# Varying an antibody Fv against glycine cleavage system H protein

The target was the glycine cleavage system H protein from Gammaproteobacteria.

Target sequence: MSQELRFCATHQWAQREGANRVRVGISEHAAEALGDIVYVELPEPGKQFHAGDVISGIESVKTASEIQSPVSGHLVECNQALDAAPELLNDAPLETWVFVLECDPAELDEEWQDLMDAPTYATLLETL

Starting Fv, with its heavy (H:) and light (L:) chains each numbered sequentially: VH: QVQLQESGPGLVKPSQTLSLTCSFSGFSFTSRIIELGWIRQPSGKGLEWLAYINGDDDKSYNPSLKSRLTISKDTSKNQVSLKITSVTAADTAVYFCARQSGRPRTYWGQGTLVTVSS VL: DIQMTQSTSSLSASVGDRVTITCRASQRVLVFLAWYQQKPGKAVKLLIYYAFTLQSGVPSRFSGSGSGTDYTLTISSLQQEDFATYFCQQLNSKPYTFGQGTKLEIK

Modelled complex:
């Protein structure tokens, strides 16, 4: 859990776990923009996603949105706590992972370079 | 590792159609965020974006040239092609294949020179 | 369309100088800006992406900065191999337009 977070322009975060796994969640900005989150779709493990693909839906009291994959990989785990307590994403979005992906290490190394570090993401947010 | 290789005719006569092919490797061209395109550079001049196509077959063209441009892909061959109709001397340039997107880390081929001359 | 302007077309400098090259966007391009180096007859080389991020293998003397619509490439101590033409490109919205280029020459 000491690994750097990287961010997409679509407001997901990614955190590497070793050479071939990535945790995925939503940014503080995304959680604030959605408002009170009431539902997160948690798909069955095994499905392959490319970077930018929609992994699942997310719904709040006022809107619905999508969670896009920041990197390519296959889904190995969903955070089952979000089935009963989706509001965890409002309470602590940067500490609340939603998915774990297993990735090809070489492809992940290339795709990781495309993600924004925290200072770059902060600059993006300032100019929205 | 991402690789892009342009192939072109070298010499084309005025009024003919210029056909270019980009062969790519080192990545999957199946995602809408991965875009391949064409940029040209006349001798001693700047870079001009022409067209690109993404993994979902969405296409975009330079508005000033759109009536003369056709971009297409053949995913079974890992190729992207550009056609420019009714060429003139103004179309003489080095043509680059590039992978570009809203993620501004970009990859470029070596370029291929096309000369339009009678 | 977003116009990218490099107002200086040619710049003379000596080895060891600090050099800045500017690029102005006609509207905001956020962090979606790249800097390139090109030598005559050679391929285009990516130096900087996301306005500030150094491409792997590019020397640390290169850096990018920006504020609002104004973006700057800086070479902190110019080396002989840095004499080239430099381009910016915005990747915020299509068409992904380029600056006209700034040629860096030996003084």
């Amino acid at each position: 859990m000491s690994q750097e977070l990287r961010f997409c322009a679509t407001h997901q975060w990614a955190q590497r776990e070793g050479a071939n796994r990535v945790r995925v969640g939503i940014s503080e900005h995304a959680a604030e923009a959605l408002g009170d989150i009431v539902y997160v779709e948690l798909p069955e493990p095994g499905k392959q996603f490319h970077a930018g693909d929609v992994i699942s839906g997310i719904e709040s009291v006022k809107t619905a949105s999508e969670i896009q994959s920041p990197v390519s990989g296959h889904l190995v785990e969903c955070n089952q706590a979000l089935d009963a307590a989706p509001e965890l994403l409002n309470d602590a979005p940067l500490e609340t992972w939603v998915f774990v992906l297993e990735c090809d290490p070489a492809e992940l190394d290339e795709e990781w370079q495309d993600l924004m570090d925290a200072p770059t993401y902060a600059t993006l947010l300032e100019t929205l | 590792q991402v690789q892009l290789q342009e192939s072109g005719p070298g010499l084309v006569k005025p009024s003919q159609t210029l056909s270019l092919t980009c062969s790519f490797s080192g990545f999957s061209f199946t995602s809408r965020i991965i875009e391949l395109g064409w940029i040209r550079q006349p001798s001693g001049k700047g870079l001009e974006w022409l067209a690109y196509i993404n993994g979902d077959d969405d296409k975009s063209y330079n508005p000033s040239l759109k009536s003369r441009l056709t971009i297409s892909k053949d995913t079974s061959k890992n190729q992207v092609s550009l056609k420019i109709t009714s060429v003139t001397a103004a179309d003489t340039a080095v043509y680059f294949c590039a992978r570009q997107s809203g993620r501004p880390r970009t990859y470029w081929g070596q370029g291929t020179l096309v000369t339009v001359s009678s | 369309d977003i116009q990218m302007t490099q107002s200086t077309s040619s710049l003379s400098a000596s080895v060891g100088d600090r050099v800045t090259i500017t690029c102005r966007a006609s509207q905001r391009v956020l962090v979606f800006l790249a800097w390139y180096q090109q030598k005559p007859g050679k391929a285009v080389k990516l130096l900087i992406y996301y306005a500030f991020t150094l491409q792997s293998g590019v020397p640390s003397r290169f850096s990018g900065s920006g504020s609002g619509t104004d973006y700057t490439l800086t070479i902190s101590s110019l080396q002989q191999e840095d004499f080239a033409t430099y381009f910016c490109q915005q990747l915020n919205s299509k068409p992904y337009t380029f600056g006209q280029g700034t040629k860096l020459e030996i003084k």

All structures and effects described here came from computation, and none was measured in an experiment.

## 1. H:Y107W/L:F32L

The first candidate changed two aromatic residues. H:Tyr107, in CDR-H3, had donated a hydrogen bond to the target's Glu110, while L:Phe32, in CDR-L1, had rested against the target's Ala9 and Leu124.

The pair scored below the starting design, which remained the incumbent. H:Trp107 only grazed the target's Glu110 and Asp114, and L:Leu32 made no lasting contact. Tryptophan lacks tyrosine's hydroxyl and leucine has less reach than phenylalanine, so either replacement could have caused the drop.

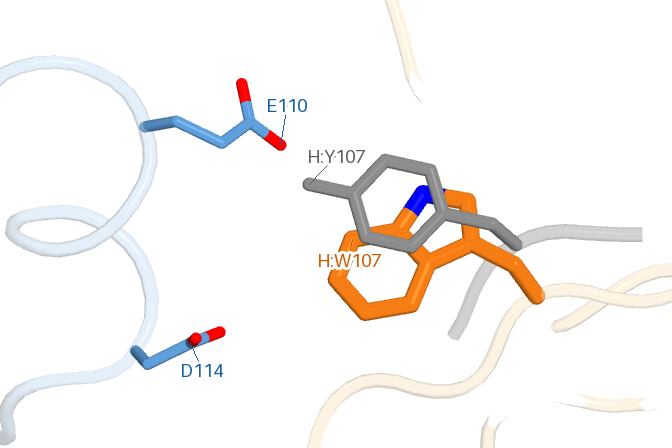
H:Y107W beside the target's Glu110 and Asp114, with the old side chain in gray, the new one in orange and target residues in blue. These views use one predicted model apiece and draw its polar contacts as dashes; the text follows the consensus of the predictions, so the two can differ.

## 2. L:Y50T

Threonine replaced L:Tyr50 in CDR-L2. The tyrosine had hydrogen-bonded to the backbone of the target's Asp114 and lain against its Met116 and Thr120.

Predicted binding was greatly reduced, and the incumbent stayed. The Fv could no longer be placed reliably on the target, so there were no new contacts to read. Threonine has a hydroxyl too, but it probably sat too close to the main chain to do the same job.

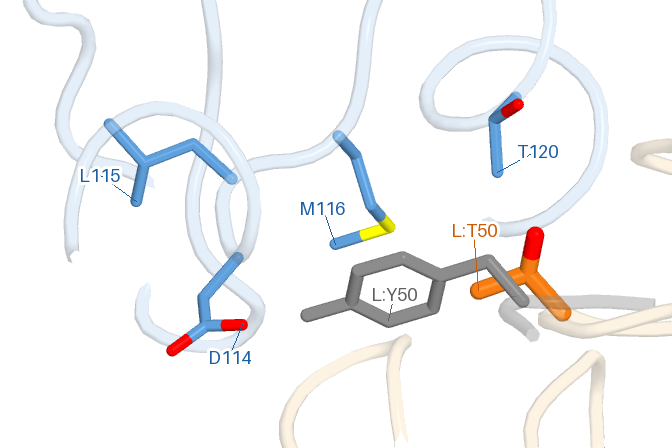
L:Y50T with the target's Asp114, Leu115, Met116 and Thr120.

## 3. L:Y49L

Next door, the framework residue L:Tyr49 became leucine. Its contact had been a hydrogen bond to the backbone of the target's Gln113.

This candidate scored far below the incumbent and was dropped. Its position on the target was uncertain. A leucine side chain cannot form hydrogen bonds, which may account for part of the loss, and the result suggested that a framework residue can matter as much as one in a CDR.

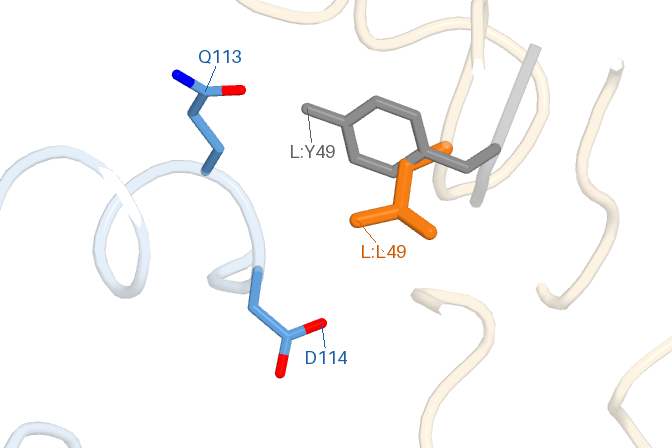
L:Y49L near the target's Gln113 and Asp114.

## 4. L:F32P

Proline took the place of L:Phe32, the CDR-L1 ring that had touched the target's Ala9 and Leu124.

The replacement was expected to reduce affinity and was not kept. L:Pro32 had no consistent contact, and nearby L:Leu30 traded the target's Leu124 for Thr123. Like leucine before it, proline seemed unable to reach this nonpolar patch, and its constrained backbone may also have shifted the loop.

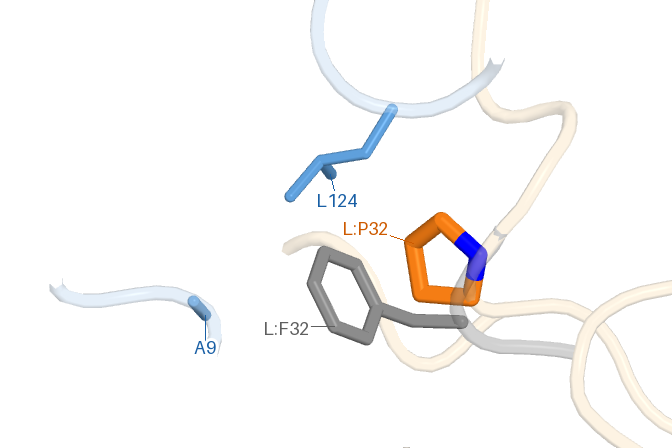
L:F32P with the target's Ala9 and Leu124.

## 5. L:Y49N

This candidate put asparagine in place of L:Tyr49, the hydrogen-bond partner of the target's Gln113 backbone.

It scored below the incumbent and was set aside. L:Asn49 did not steadily engage the target. Its amide can form hydrogen bonds, but the side chain was probably too short to span the gap that tyrosine had crossed.

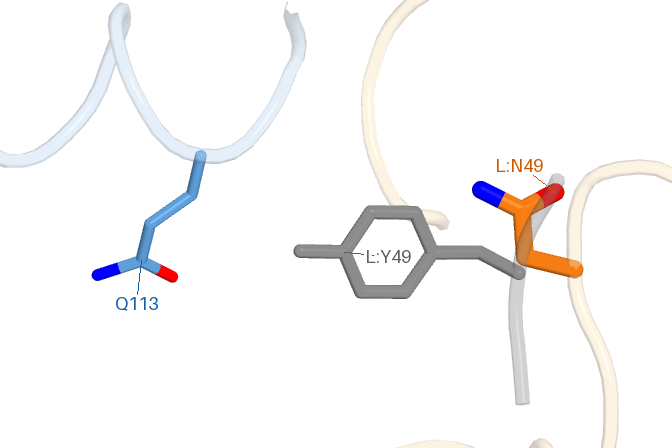
L:Y49N and the target's Gln113.

## 6. L:Y49S

Serine was tried at the same position, putting a hydroxyl on a short side chain where L:Tyr49 had reached the backbone of the target's Gln113.

Predicted binding was reduced, so tyrosine stayed. L:Ser49 made no persistent contact. In CDR-H3, H:Arg105 lost its salt bridges to the target's Glu110 and Asp114, while H:Arg99 gained one to Glu110. All three replacements of L:Tyr49 pointed to a need for both length and a polar tip, although the contacts did not explain why leucine fared worst.

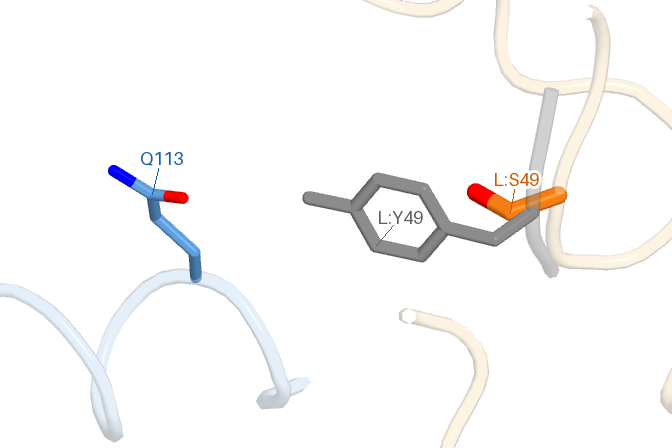
L:Y49S and the target's Gln113.

## 7. L:Y50A

L:Tyr50 was changed to alanine. The original residue had covered the target's Met116 and Thr120 and bonded to its backbone at Asp114.

The candidate scored far below the incumbent and was discarded. No dependable model of the complex emerged. Alanine removes ring and hydroxyl together, so the result could not show which mattered more.

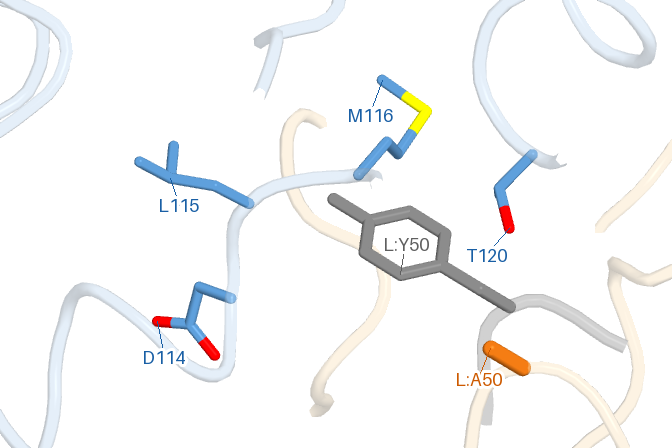
L:Y50A beside the target's Asp114, Leu115, Met116 and Thr120.

## 8. L:Y50S

Serine then stood in for L:Tyr50, at the site facing the target's Asp114, Met116 and Thr120.

This was expected to reduce affinity sharply, and the incumbent held. Once more, the binding arrangement was unresolved. With threonine, alanine and serine all faring so poorly, the likely lesson was that a small side chain, with or without a hydroxyl, could not replace the large aromatic one.

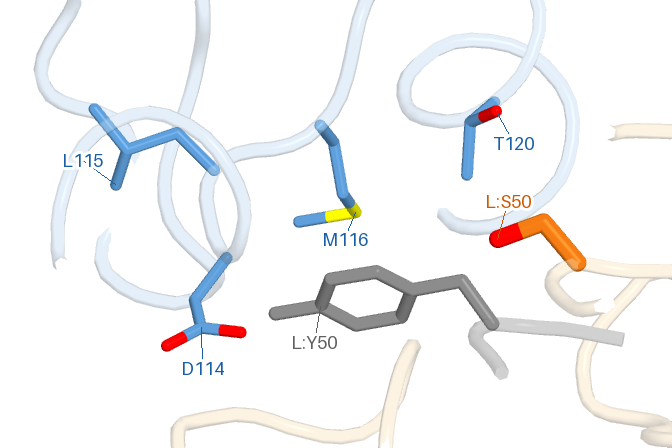
L:Y50S with the target's Asp114, Leu115, Met116 and Thr120.

## 9. H:R32Q/H:R99T

Two arginines were exchanged for neutral residues, glutamine and threonine. H:Arg32, in CDR-H1, had brushed the target's Gly52, Val54 and Gln68, and H:Arg99, in CDR-H3, had made only glancing contact with its Asp114.

Predicted binding was greatly reduced, and both arginines were retained. The candidate had no reliable placement, and such faint original contacts did not explain so large a drop. Positive charge near an acidic surface may have mattered, or the arginines may have supported their loops. Neither replacement was tested alone.

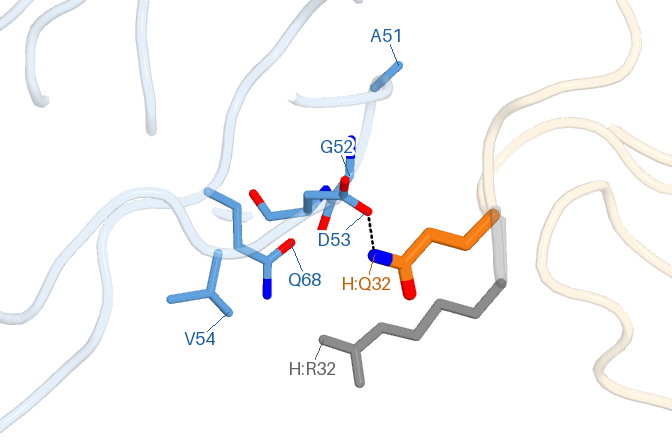
H:R32Q with the target's Ala51 to Val54 and Gln68.

## 10. L:F52S

In CDR-L2, serine replaced L:Phe52, whose ring had leaned on the target's Thr123.

This candidate scored above the starting design and became the incumbent. L:Ser52 had no regular contact of its own, but L:Arg28 in CDR-L1 now met the target's Thr127. Removing the bulky ring may have let the light chain settle more comfortably along that helix. A side chain that touches the target is not necessarily helping.

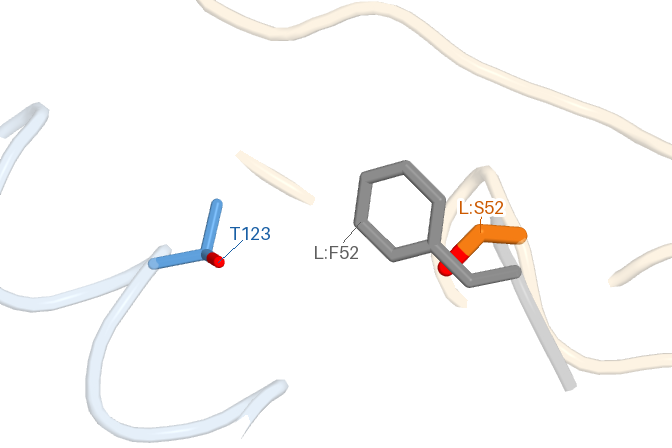
L:F52S and the target's Thr123.

## 11. L:R28H

With L:Ser52 carried forward, L:Arg28 was changed to histidine. The arginine had lain against the target's Thr127 and hydrogen-bonded to its backbone.

Predicted binding was essentially unchanged, and the incumbent kept its arginine. L:His28 maintained neither interaction. That suggested they were worth little, perhaps because they lay at the target's C-terminal end, where water could readily compete for a hydrogen bond.

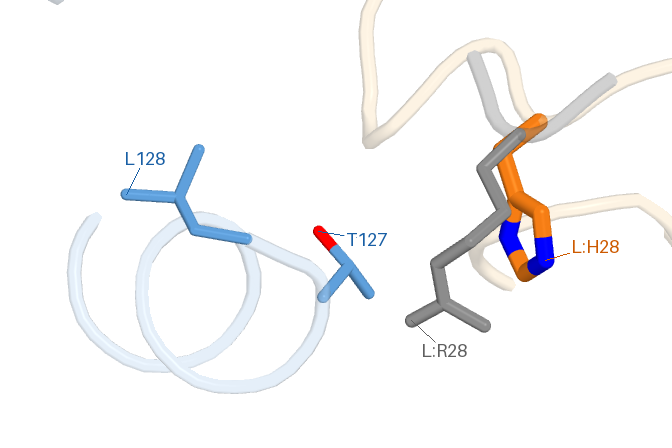
L:R28H near the target's Thr127 and Leu128.

## 12. L:V31I

Isoleucine replaced L:Val31, a CDR-L1 residue that had nestled against the target's Thr120, Thr123 and Leu124.

The candidate scored about level with the incumbent and was not adopted. L:Ile31 touched the target's Thr123 and Leu124 but no longer Thr120, while H:Pro104 picked up a contact with its Asp114. Both valine and isoleucine are nonpolar and beta-branched, and they apparently suited this helix face about equally.

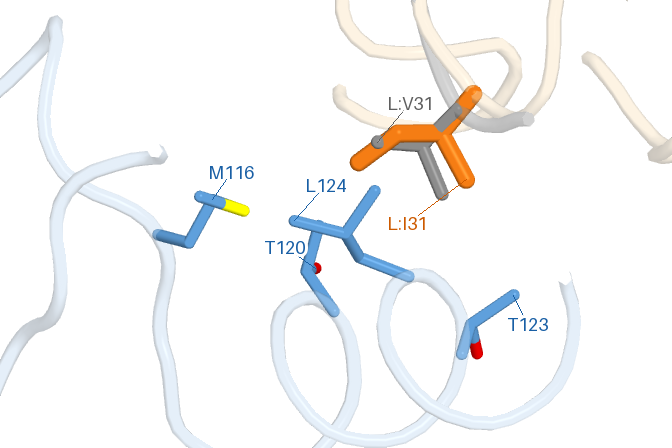
L:V31I with the target's Met116, Thr120, Thr123 and Leu124.

## 13. H:T30L/H:G55Y

H:Thr30 in CDR-H1 became leucine, and H:Gly55 in CDR-H2 became tyrosine. The threonine had hydrogen-bonded to the target's His50, whereas the glycine had no sustained contact.

Predicted binding was improved, and both replacements entered the incumbent. H:Leu30 lay against the target's His50 without the hydrogen bond, and H:Tyr55 found no stable partner on the target. A nonpolar contact with the histidine ring may have been worth more than the polar one, but the tyrosine could have acted indirectly, so the credit belonged to the pair.

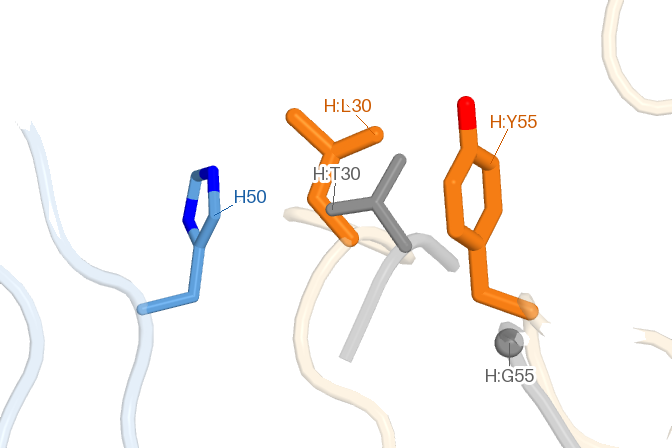
H:T30L/H:G55Y with the target's His50.

## 14. H:I33R/L:V29L

Arginine replaced H:Ile33, which had touched the target's Ala51 from CDR-H1. At the same time, leucine replaced L:Val29, a CDR-L1 residue without a regular target contact.

The combination scored below the incumbent and was left behind. H:Arg33 touched the target's Ala51 and Gly52 and hydrogen-bonded to its backbone at Ser69 and Pro70. L:Leu29 stayed unengaged, and H:Tyr107 lost its hydrogen bond to the target's Glu110. The added bonds may not have repaid that loss or the cost of partly burying a charge, though the leucine might also have disturbed its own loop.

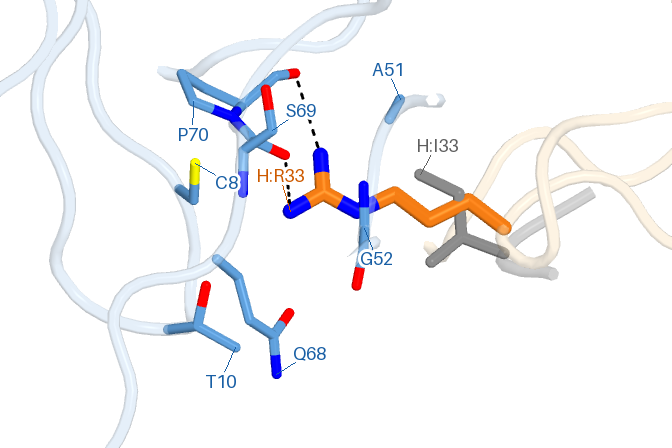
H:I33R among target residues including Ala51, Gly52, Ser69 and Pro70.

## 15. H:P104A

In CDR-H3, alanine replaced H:Pro104, which had sat against the target's Asp114.

The replacement was expected to enhance affinity and gave a new incumbent. H:Ala104 kept the same contact, while L:Phe32 gained one with the target's Met116 and L:Tyr50 added close packing against its Asp114. Releasing proline's backbone constraint may have let CDR-H3 relax and the neighboring aromatic rings fit more closely.

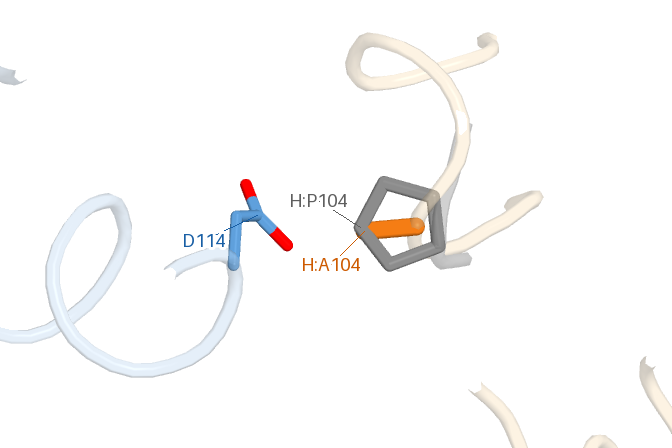
H:P104A and the target's Asp114.

## The resulting design

The best design overall was candidate 15, which carried H:T30L/H:G55Y/H:P104A/L:F52S. It scored far above the start, and its interface was predicted with confidence.

Final sequence: VH: QVQLQESGPGLVKPSQTLSLTCSFSGFSFLSRIIELGWIRQPSGKGLEWLAYINYDDDKSYNPSLKSRLTISKDTSKNQVSLKITSVTAADTAVYFCARQSGRARTYWGQGTLVTVSS VL: DIQMTQSTSSLSASVGDRVTITCRASQRVLVFLAWYQQKPGKAVKLLIYYASTLQSGVPSRFSGSGSGTDYTLTISSLQQEDFATYFCQQLNSKPYTFGQGTKLEIK

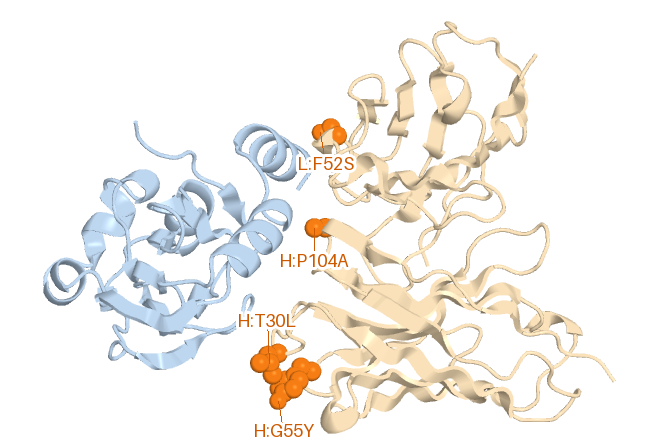
The whole final complex, with the target in pale blue, the Fv in pale orange and side chains that differ from the start as orange spheres.

## What this target wants from a binder

The predictions most clearly favored keeping L:Tyr49 and L:Tyr50, which reached the target's backbone at Gln113 and Asp114. Every replacement tried at either position reduced predicted binding. They also favored the ring of L:Phe32 over the target's nonpolar Ala9, Met116 and Leu124, with either valine or isoleucine beside it at L:31.

Opposite the target's acidic Glu110 and Asp114, the best model placed positive charge and hydrogen-bond donors: H:Arg105 formed salt bridges, supported by H:Tyr107 and H:Ser101, although none of these was varied alone. At the target's His50 to Gly52 loop, it used the nonpolar H:Leu30 and H:Ile33 and a hydrogen bond from H:Ser31. The predictions also preferred serine to phenylalanine at L:52 and alanine to proline at H:104, and they favored H:Leu30 and H:Tyr55 as a pair.

The changes to avoid, on this computed evidence, were shrinking the aromatics at L:32, L:49 and L:50, removing H:Arg32 and H:Arg99 together, and combining H:Arg33 with L:Leu29, whose extra hydrogen bonds came with weaker predicted binding.